# Fitting a Minibinder to a Thioesterase Domain

The surface to be covered belongs to a thioesterase domain-containing protein. It consists of largely hydrophobic strands, bordered by a helix and by loops carrying positively charged lysine and arginine. All structures and binding effects described here are computed, and none has been measured.

Target: MPFSLEMKVRDYECDLQGIVNNSVYFNYLEHARHEFLHANNIDFAKLAAEKINLVVLRSEMDYKMSLVPGDAFYVEVEPVRLSKLKFGFKQKIFRKRDNKLAIDALVVGTSLNAKGRPFVSEDIDRVFPLVDSE

Starting binder: GLDPDKMLNNSTYLPIYGRLIKISDPSIVYDAVLLIDKDDNVYVVPIDKKGNKFAAPLDDLEDYAFVVEGGFI

Folding the sequences together gives this model.
């Protein structure tokens, strides 16, 4: 089962039409990615000390359904490996009361070392295993 | 839904903006972009006063560090 994080829509996240602002969904996805990485023993303080930066190369998001104030929802995070240097977060948001899909997303990133060069650490290889197609 | 295999076939990855700083002389700084293509070739392209330029794959910039300005996970 993929990593899942339960959240609830807050009033401040909605626009005048009473639905969650489009940009807010990126914040839900980001929070879930950070919790996922933490749950998999990726230590952000260690990354900062080593001057390792995890950066986004691409984000894709499909808006399937709007969420409204007070909706409980859960964010799924599934790790995927796209290449030797690219790892991704396959993320979905489901409304809790009926399990309907609200968001279907893919966030692609890489890591840069202290000199700003792309690389993949042993921790990243562990969390995002490269699948050989030999 | 989104398919990782389709991502690998669509080479529309965003440039990572930052600066190239010469390690031996940090007063030498260029605005630059880092690009990673679909095949994991890495290009660091300094931006001059006349516009953007693309370089061949990174071969040896050992005296430069690339400093990211944004775009974090």
């Amino acid at each position: 089962m993929p990593f899942s994080l339960e959240m609830k829509v807050r009033d401040y996240e909605c626009d005048l039409q009473g639905i969650v602002n489009n940009s807010v969904y990126f914040n839900y996805l980001e929070h879930a990615r950070h919790e996922f990485l933490h749950a998999n023993n990726i230590d952000f303080a260690k990354l900062a000390a080593e001057k390792i930066n995890l950066v986004v190369l691409r984000s894709e998001m499909d808006y399937k359904m709007s969420l409204v104030p007070g909706d409980a929802f859960y964010v799924e995070v599934e790790p995927v490996r796209l290449s030797k240097l690219k790892f991704g977060f396959k993320q979905k948001i489901f409304r809790k009361r009926d399990n309907k899909l609200a968001i279907d997303a893919l966030v692609v990133g890489t890591s840069l070392n202290a000199k700003g060069r792309p690389f993949v650490s042993e921790d990243i290889d562990r969390v995002f295993p490269l699948v050989d197609s030999e | 839904g989104l398919d990782p295999d389709k991502m690998l076939n669509n080479s529309t990855y965003l440039p990572i903006y930052g600066r190239l700083i010469k390690i031996s002389d940090p007063s030498i700084v260029y605005d630059a972009v880092l690009l990673i293509d679909k095949d994991d070739n890495v290009y660091v392209v300094p931006i001059d006063k006349k516009g953007n330029k693309f370089a061949a794959p990174l071969d040896d910039l050992e005296d430069y560090a690339f400093v990211v300005e944004g775009g974090f996970i």

Changes are always in the binder, and the residues they contact are the target's. Each mutant is built on the current lead, initially the starting binder, and its changes carry forward only if predicted binding improves.

## Mutant 1

Problem: Leu8 grazes target Leu82, and Val42 rests against Pro118. Asp40 hydrogen-bonds to target Ser83 and the Lys84 and Leu85 backbones, and forms a salt bridge with Lys86. What follows from Leu8 to Met, Asp40 to Glu and Val42 to Ala?

Solution: Predicted binding is reduced, and no reliable complex emerges. Glutamate may be too long for the target loop, or alanine too short to reach the proline.

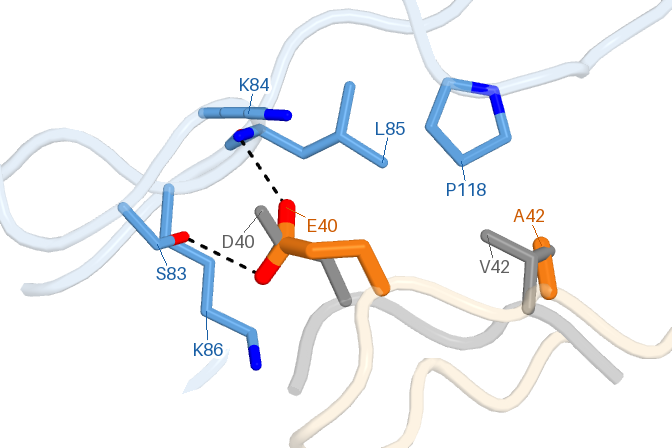
Asp40 to Glu and Val42 to Ala, old side chains gray and new orange, with target Ser83 through Lys86 and Pro118 in blue. Dashes in these pictures mark polar contacts in a single prediction; only those that persist from model to model count as bonds in the text.

## Mutant 2

Problem: Leu2 touches target Glu60, while Leu14 meets Leu57 through both side chain and backbone. Do Leu2 to Ile and Leu14 to Ile matter?

Solution: Predicted binding is essentially unchanged. Ile14 keeps both interactions, and binder Leu58 gains a backbone bond to target Arg117. Ile2 loses its contact, which seems dispensable.

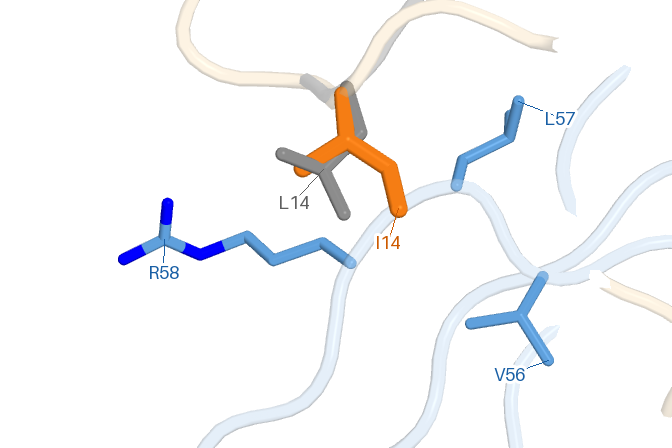
Leu14 to Ile beside target Val56, Leu57 and Arg58.

## Mutant 3

Problem: Asp40 pairs with target Lys86, and Phe72 lies against Asn53. What about Asp40 to Lys with Phe72 to Arg?

Solution: The calculation strongly disfavors this mutant and cannot place it confidently. A lysine facing the target's lysine-bearing loop probably meets repulsion, though the arginine may contribute.

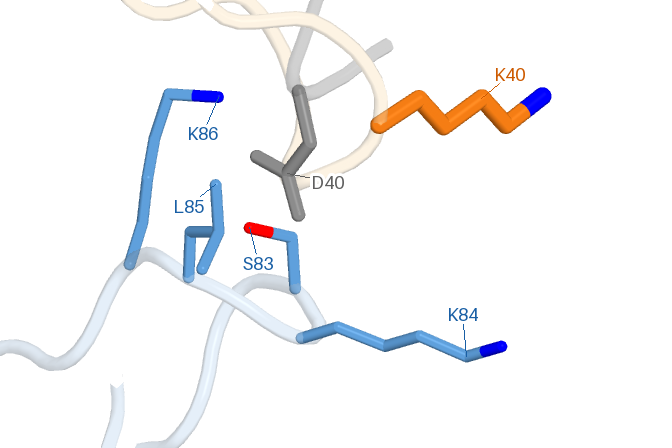
Asp40 to Lys, overlaid on the lead's pose, near target Ser83 through Lys86.

## Mutant 4

Problem: Asp37 and Asp40 both engage target Lys86, and Glu62 forms a salt bridge with Lys115. How do Asp37 to Glu, Asp40 to Glu and Glu62 to Trp fare?

Solution: They are expected to hurt. Neither new glutamate holds a steady contact, and Trp62 keeps only a backbone bond to target Lys115. Keeping the charge apparently does not preserve the fit.

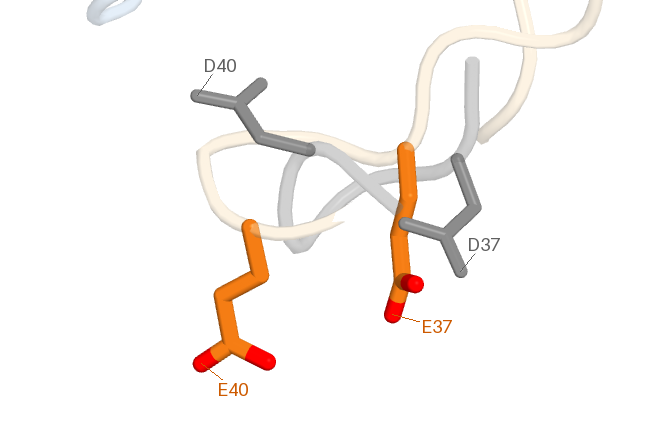
Asp40 to Glu and Asp37 to Glu, with the old binder overlaid on the new pose and no target residue near enough to draw.

## Mutant 5

Problem: Asp40 holds the target's Ser83 loop. Ile73 nestles among target Leu54, Val55, Val56 and Phe89, with backbone bonds to His34 and Leu54. What do Asp40 to Glu and Ile73 to Arg do?

Solution: By the model, binding is far less likely, with no dependable pose. Arginine's charge plausibly suits that oily pocket poorly, compounding any misfit at position 40.

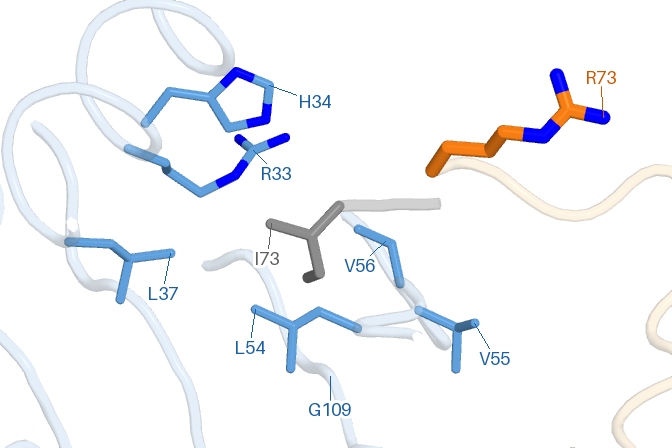
Ile73 to Arg near target His34, Leu54 and Val56.

## Mutant 6

Problem: Tyr13 touches target Leu57, Arg58, Lys86 and Val108, and Lys38 brushes Lys86. Phe66 lies on target Gly116 and pairs backbones with Lys115. What comes of Tyr13 to Thr, Lys38 to Arg and Phe66 to Tyr?

Solution: Predicted binding stays about level. Arg38 and Tyr66 behave like their predecessors, while Thr13 loses steady contact. Despite its many neighbors, Tyr13 appears inessential.

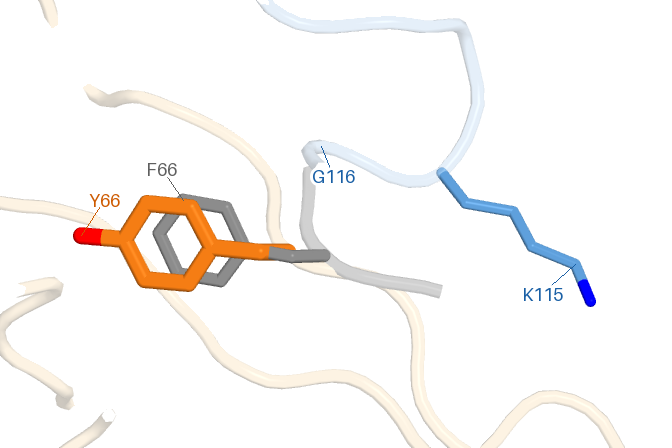
Phe66 to Tyr beside target Lys115 and Gly116.

## Mutant 7

Problem: Asp40 grips the target's Ser83 loop, Gly71 pairs backbones with Val56, and Ile73 occupies the pocket. What happens with Asp40 to His, Gly71 to Trp and Ile73 to His?

Solution: This is a much poorer predicted binder, without a trustworthy pose. Tryptophan may crowd the backbone pairing, while histidine supplies neither aspartate's charge nor isoleucine's oily shape.

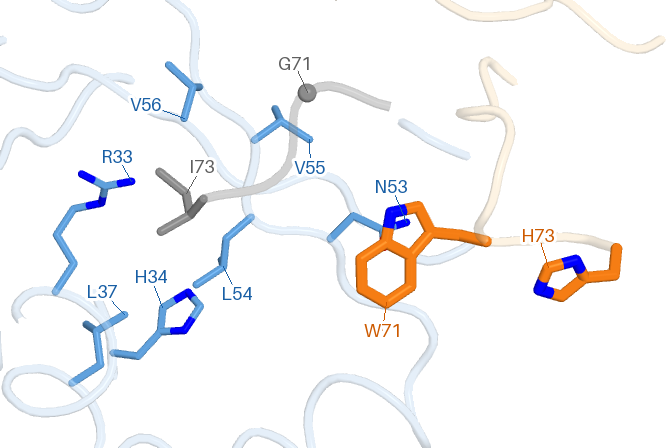
Ile73 to His and Gly71 to Trp, overlaid on the lead's pose, near target His34, Leu54 and Val56.

## Mutant 8

Problem: Asp40 and Glu62 pair with target Lys86 and Lys115, and Ile73 reaches Phe89. How does the model judge Asp40 to Lys, Glu62 to Trp and Ile73 to Trp?

Solution: Predicted binding is sharply reduced, and the placement is uncertain. Removing both acids and putting a bulky ring at the pocket could each contribute.

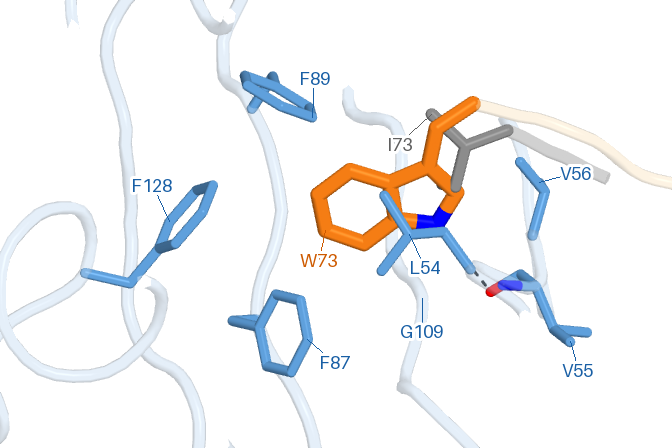
Ile73 to Trp near target Leu54, Val56, Phe87 and Phe89.

## Mutant 9

Problem: Leu58 has no steady partner, Phe66 meets target Lys115 and Gly116, and Val68 touches Val55 and Leu112. What of Leu58 to Ile, Phe66 to Asn and Val68 to Pro?

Solution: Predicted binding is improved, and this becomes the current lead. Ile58 reaches target Arg117, Asn66 and Pro68 keep the old contacts, and Phe72 adds one with Val55. Binder Thr12 and Tyr13 lose some contacts. Proline may stiffen the approach to the binder's tail, but no single change can be credited.

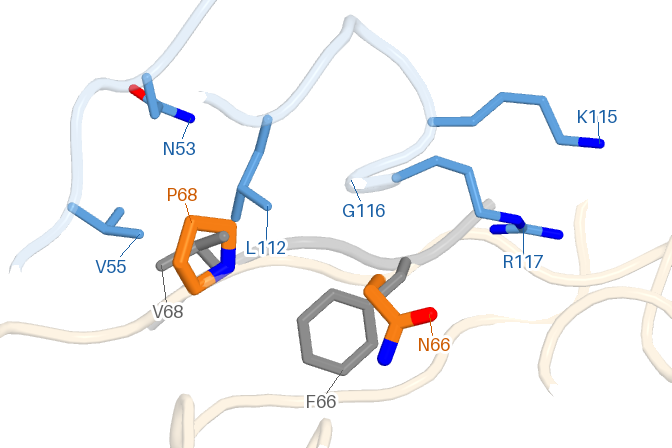
Phe66 to Asn and Val68 to Pro near target Val55, Leu112, Lys115 and Gly116.

## Mutant 10

Problem: Asp40 holds the target's Ser83 loop, while Glu62 and Asn66 make backbone bonds to Lys115. What results from Asp40 to Glu, Glu62 to Asp and Asn66 to Asp?

Solution: The combination is expected to hurt badly, and no convincing complex forms. Glu40 is again a suspect, although an acid at position 66 may also be costly.

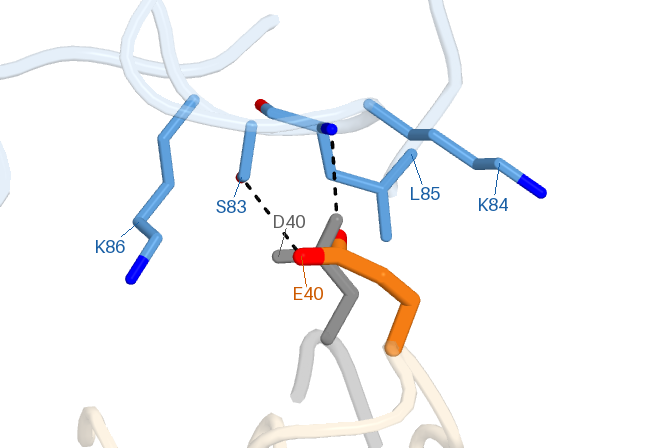
Asp40 to Glu beside target Ser83 through Lys86.

## Mutant 11

Problem: Leu14 now touches target Leu57, Arg58 and Lys86. Leu34 covers target Pro118, and Tyr64 makes a backbone bond to Arg117. Where do Leu14 to Phe, Leu34 to Ser and Tyr64 to Leu take us?

Solution: The mutant is a poorer predicted binder. Phe14 adds target Val108, but Ser34 loses the proline and Leu64 only skims Arg117. Losses along that loop probably outweigh the gain.

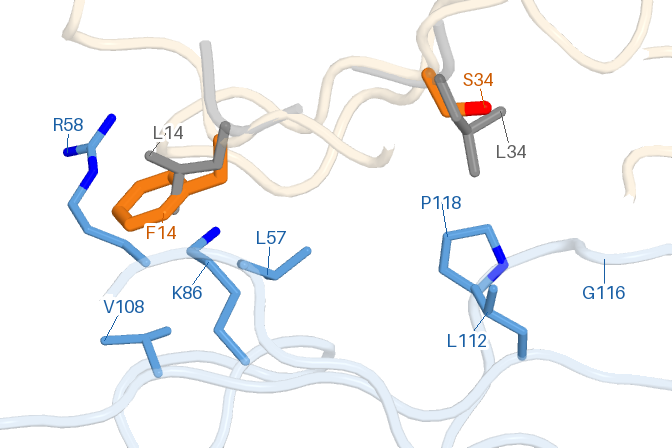
Leu14 to Phe and Leu34 to Ser near target Leu57, Val108 and Pro118.

## Mutant 12

Problem: Ile58 leans on target Arg117, and Asn66 meets Lys115 and Gly116. What is the effect of Ile58 to Glu with Asn66 to Glu?

Solution: Predicted binding is greatly reduced. Glu58 loses steady contact, although Glu66 gains a salt bridge with target Arg117. The contacts do not explain so large a drop.

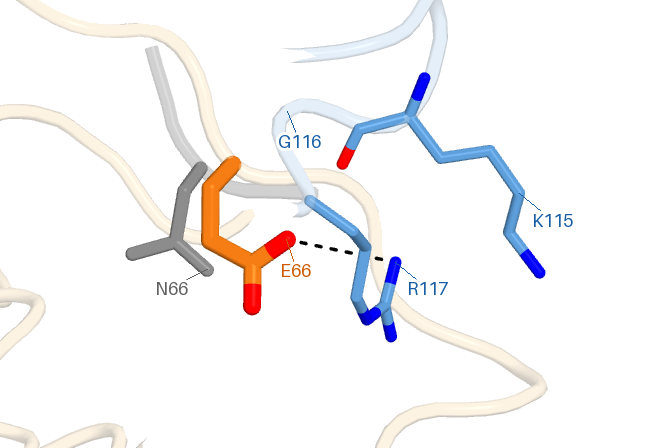
Asn66 to Glu beside target Lys115, Gly116 and Arg117.

## Mutant 13

Problem: Asn10 has no steady partner, and Ile58 touches target Arg117. How about Asn10 to Asp with Ile58 to Asp?

Solution: The calculation favors this mutant, making it the current lead. Asp10 makes no steady contact, but Asp58 lies against target Arg117 with a backbone hydrogen bond. Asn66 also bonds to that arginine, and Ile73 reaches target Phe87. The short aspartate may fit where glutamate does not, though neither change is tested alone.

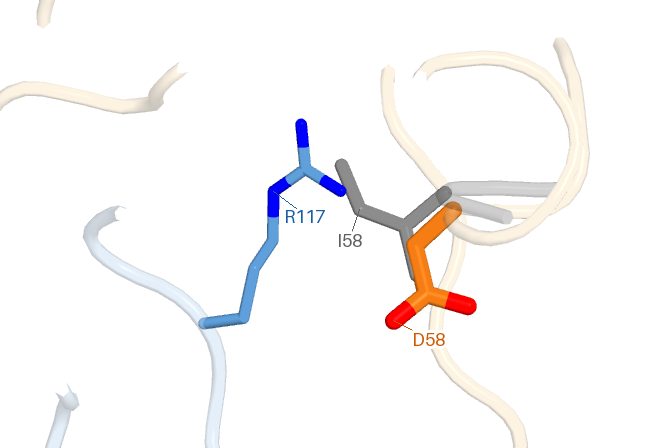
Ile58 to Asp beside target Arg117.

## Mutant 14

Problem: Asp40 bonds to the target's Ser83 loop, and Ala65 sits against Lys115. What should we expect from Asp40 to His and Ala65 to Trp?

Solution: The model finds binding much less likely and gives no settled pose. Histidine probably cannot reproduce the carboxylate's bonds, and tryptophan may crowd target Lys115.

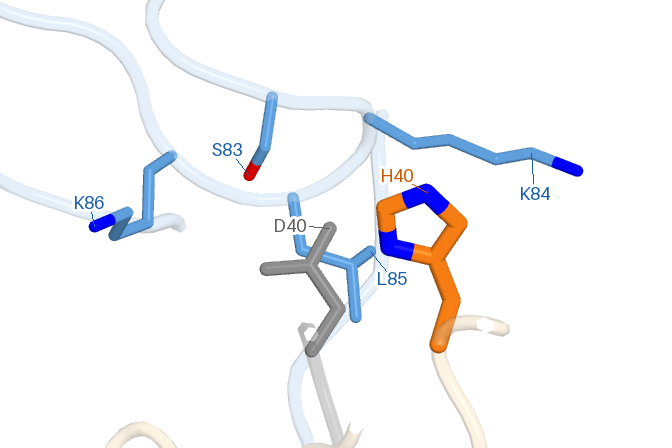
Asp40 to His near target Ser83 through Lys86.

## Mutant 15

Problem: Pro68 touches target Leu112, and Ile73 reaches Phe87 and Phe89 in the pocket. What do Pro68 to Tyr and Ile73 to Leu bring?

Solution: They are strongly disfavored by the calculation. Tyr68 gains target Asn53 and Val55, but Leu73 shifts toward the helix, losing both phenylalanines and its backbone bond to Leu54. Isoleucine's branching may matter, or tyrosine may displace the tail.

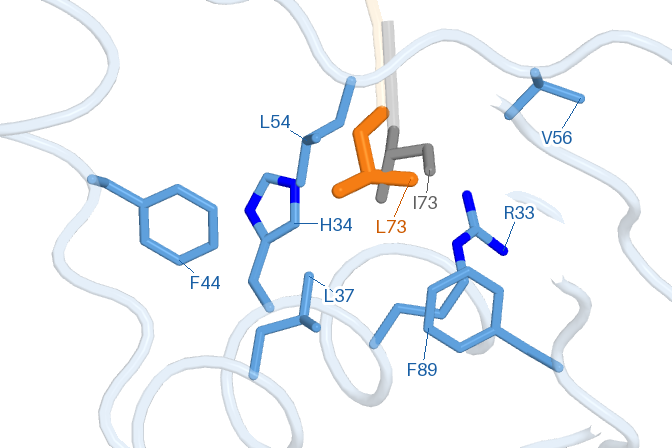
Ile73 to Leu near target Arg33, His34, Leu54 and Phe89.

## Mutant 16

Problem: Leu14 contacts target Leu57, Arg58 and Lys86, and Ala65 contacts Lys115. How do Leu14 to Trp and Ala65 to Glu compare?

Solution: Predicted binding is reduced. Trp14 adds target Val108, but Glu65 hardly reaches Lys115. Asp58 trades its backbone bond to target Arg117 for a salt bridge, and Asn66 releases that arginine. Disturbing this network is a plausible cause.

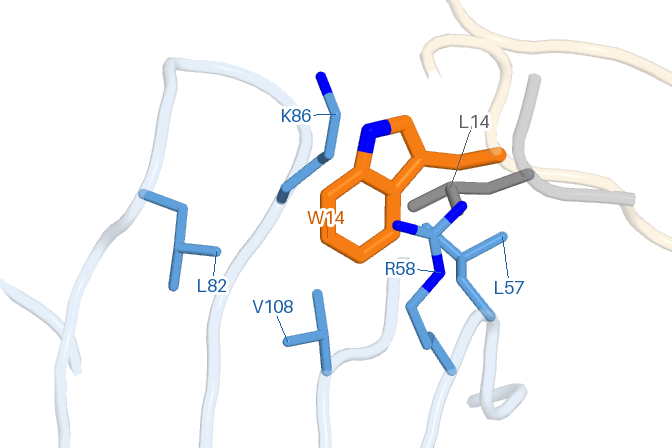
Leu14 to Trp near target Leu57, Arg58, Lys86 and Val108.

## Mutant 17

Problem: Asp40 pairs with target Lys86, and Ile73 sits in the hydrophobic pocket. What if we change Asp40 to Lys and Ile73 to Asp?

Solution: We get a far poorer predicted binder with no reliable placement. Both sites look mismatched, with positive charge facing lysines and negative charge facing nonpolar side chains.

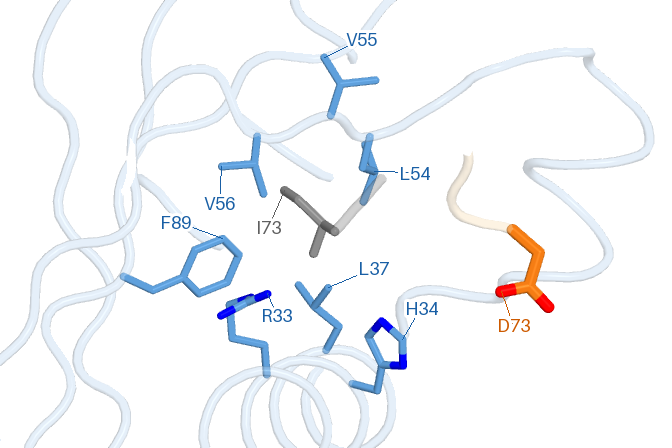
Ile73 to Asp, overlaid on the lead's pose, near target Leu54, Val56 and Phe89.

## Mutant 18

Problem: Leu20 grazes target Arg117, and Lys38 grazes Lys86. Do Leu20 to Ala and Lys38 to Glu make a difference?

Solution: They are expected to hurt. Ala20 has no steady contact, and Glu38 forms no salt bridge. Glu62 and Asn66 lose bonds to target Lys115 and Arg117, respectively, so Leu20 perhaps supports this region indirectly.

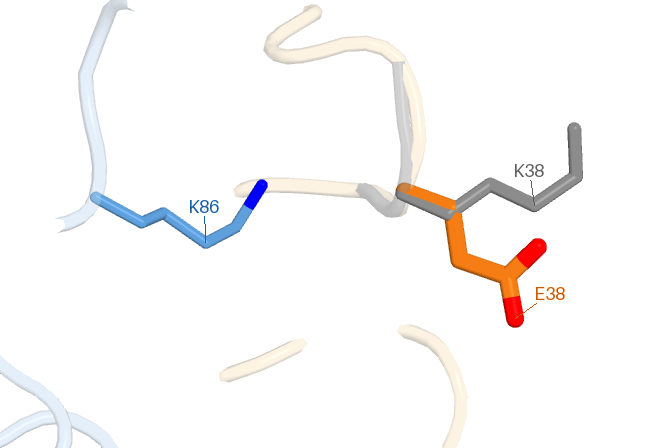
Lys38 to Glu beside target Lys86.

## Mutant 19

Problem: Glu62 makes a backbone bond to target Lys115, and Ile73 fills the pocket. What is the verdict on Glu62 to Lys and Ile73 to Gln?

Solution: Predicted binding is much reduced. Lys62 loses its bond, Gln73 meets only target Arg33 and His34, and Gly71 unpairs from Val56. A polar side chain likely fails to anchor the tail, though the charge reversal may share the blame.

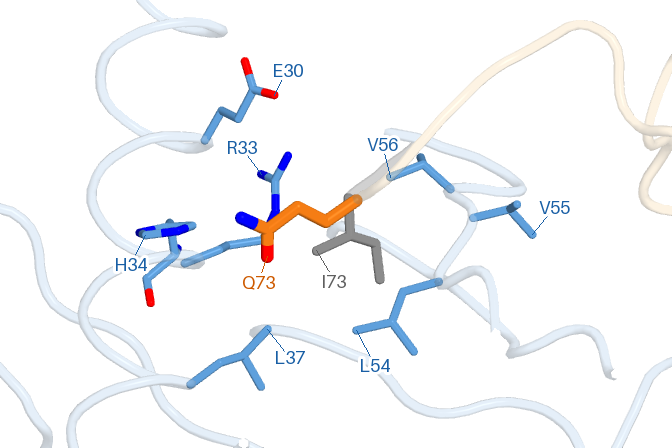
Ile73 to Gln near target Arg33, His34, Leu54 and Val56.

## What the target asks of a binder

The best design overall is Mutant 13, a far better predicted binder than the start. It carries Asn10 to Asp, Leu58 to Asp, Phe66 to Asn and Val68 to Pro.

Final binder: GLDPDKMLNDSTYLPIYGRLIKISDPSIVYDAVLLIDKDDNVYVVPIDKKGNKFAAPDDDLEDYANVPEGGFI

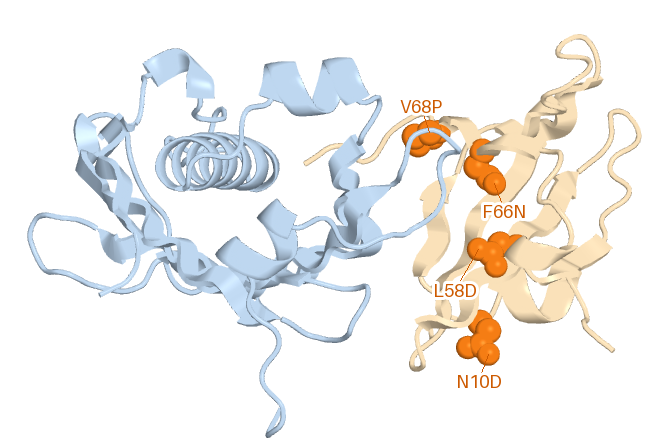
The final complex, target pale blue and binder pale orange, with side chains that differ from the start as orange spheres.

The predictions favor two anchors: Asp40, a short acid fitted to the target loop from Ser83 to Lys86, and Ile73, a branched hydrophobic residue in the pocket containing target Phe87 and Phe89. Every mutant replacing either is disfavored, even with glutamate or leucine, although other changes always accompany the replacement.

Between the anchors, favored designs keep binder Leu14, Ile16, Leu34, Ile36 and Val42 as a hydrophobic cover over target Leu57 and Pro118, with Gly71 paired to the Val56 backbone and Pro68 against Leu112. Short polar residues at binder positions 58 and 66 hold target Arg117, while small Ala65 sits against Lys115.

The calculations argue against lengthening or removing the acid at 40, polar or bulky residues at 73, and acids at 66. They also suggest that an added contact or salt bridge is worth little if existing hydrogen bonds and packing are lost along the way.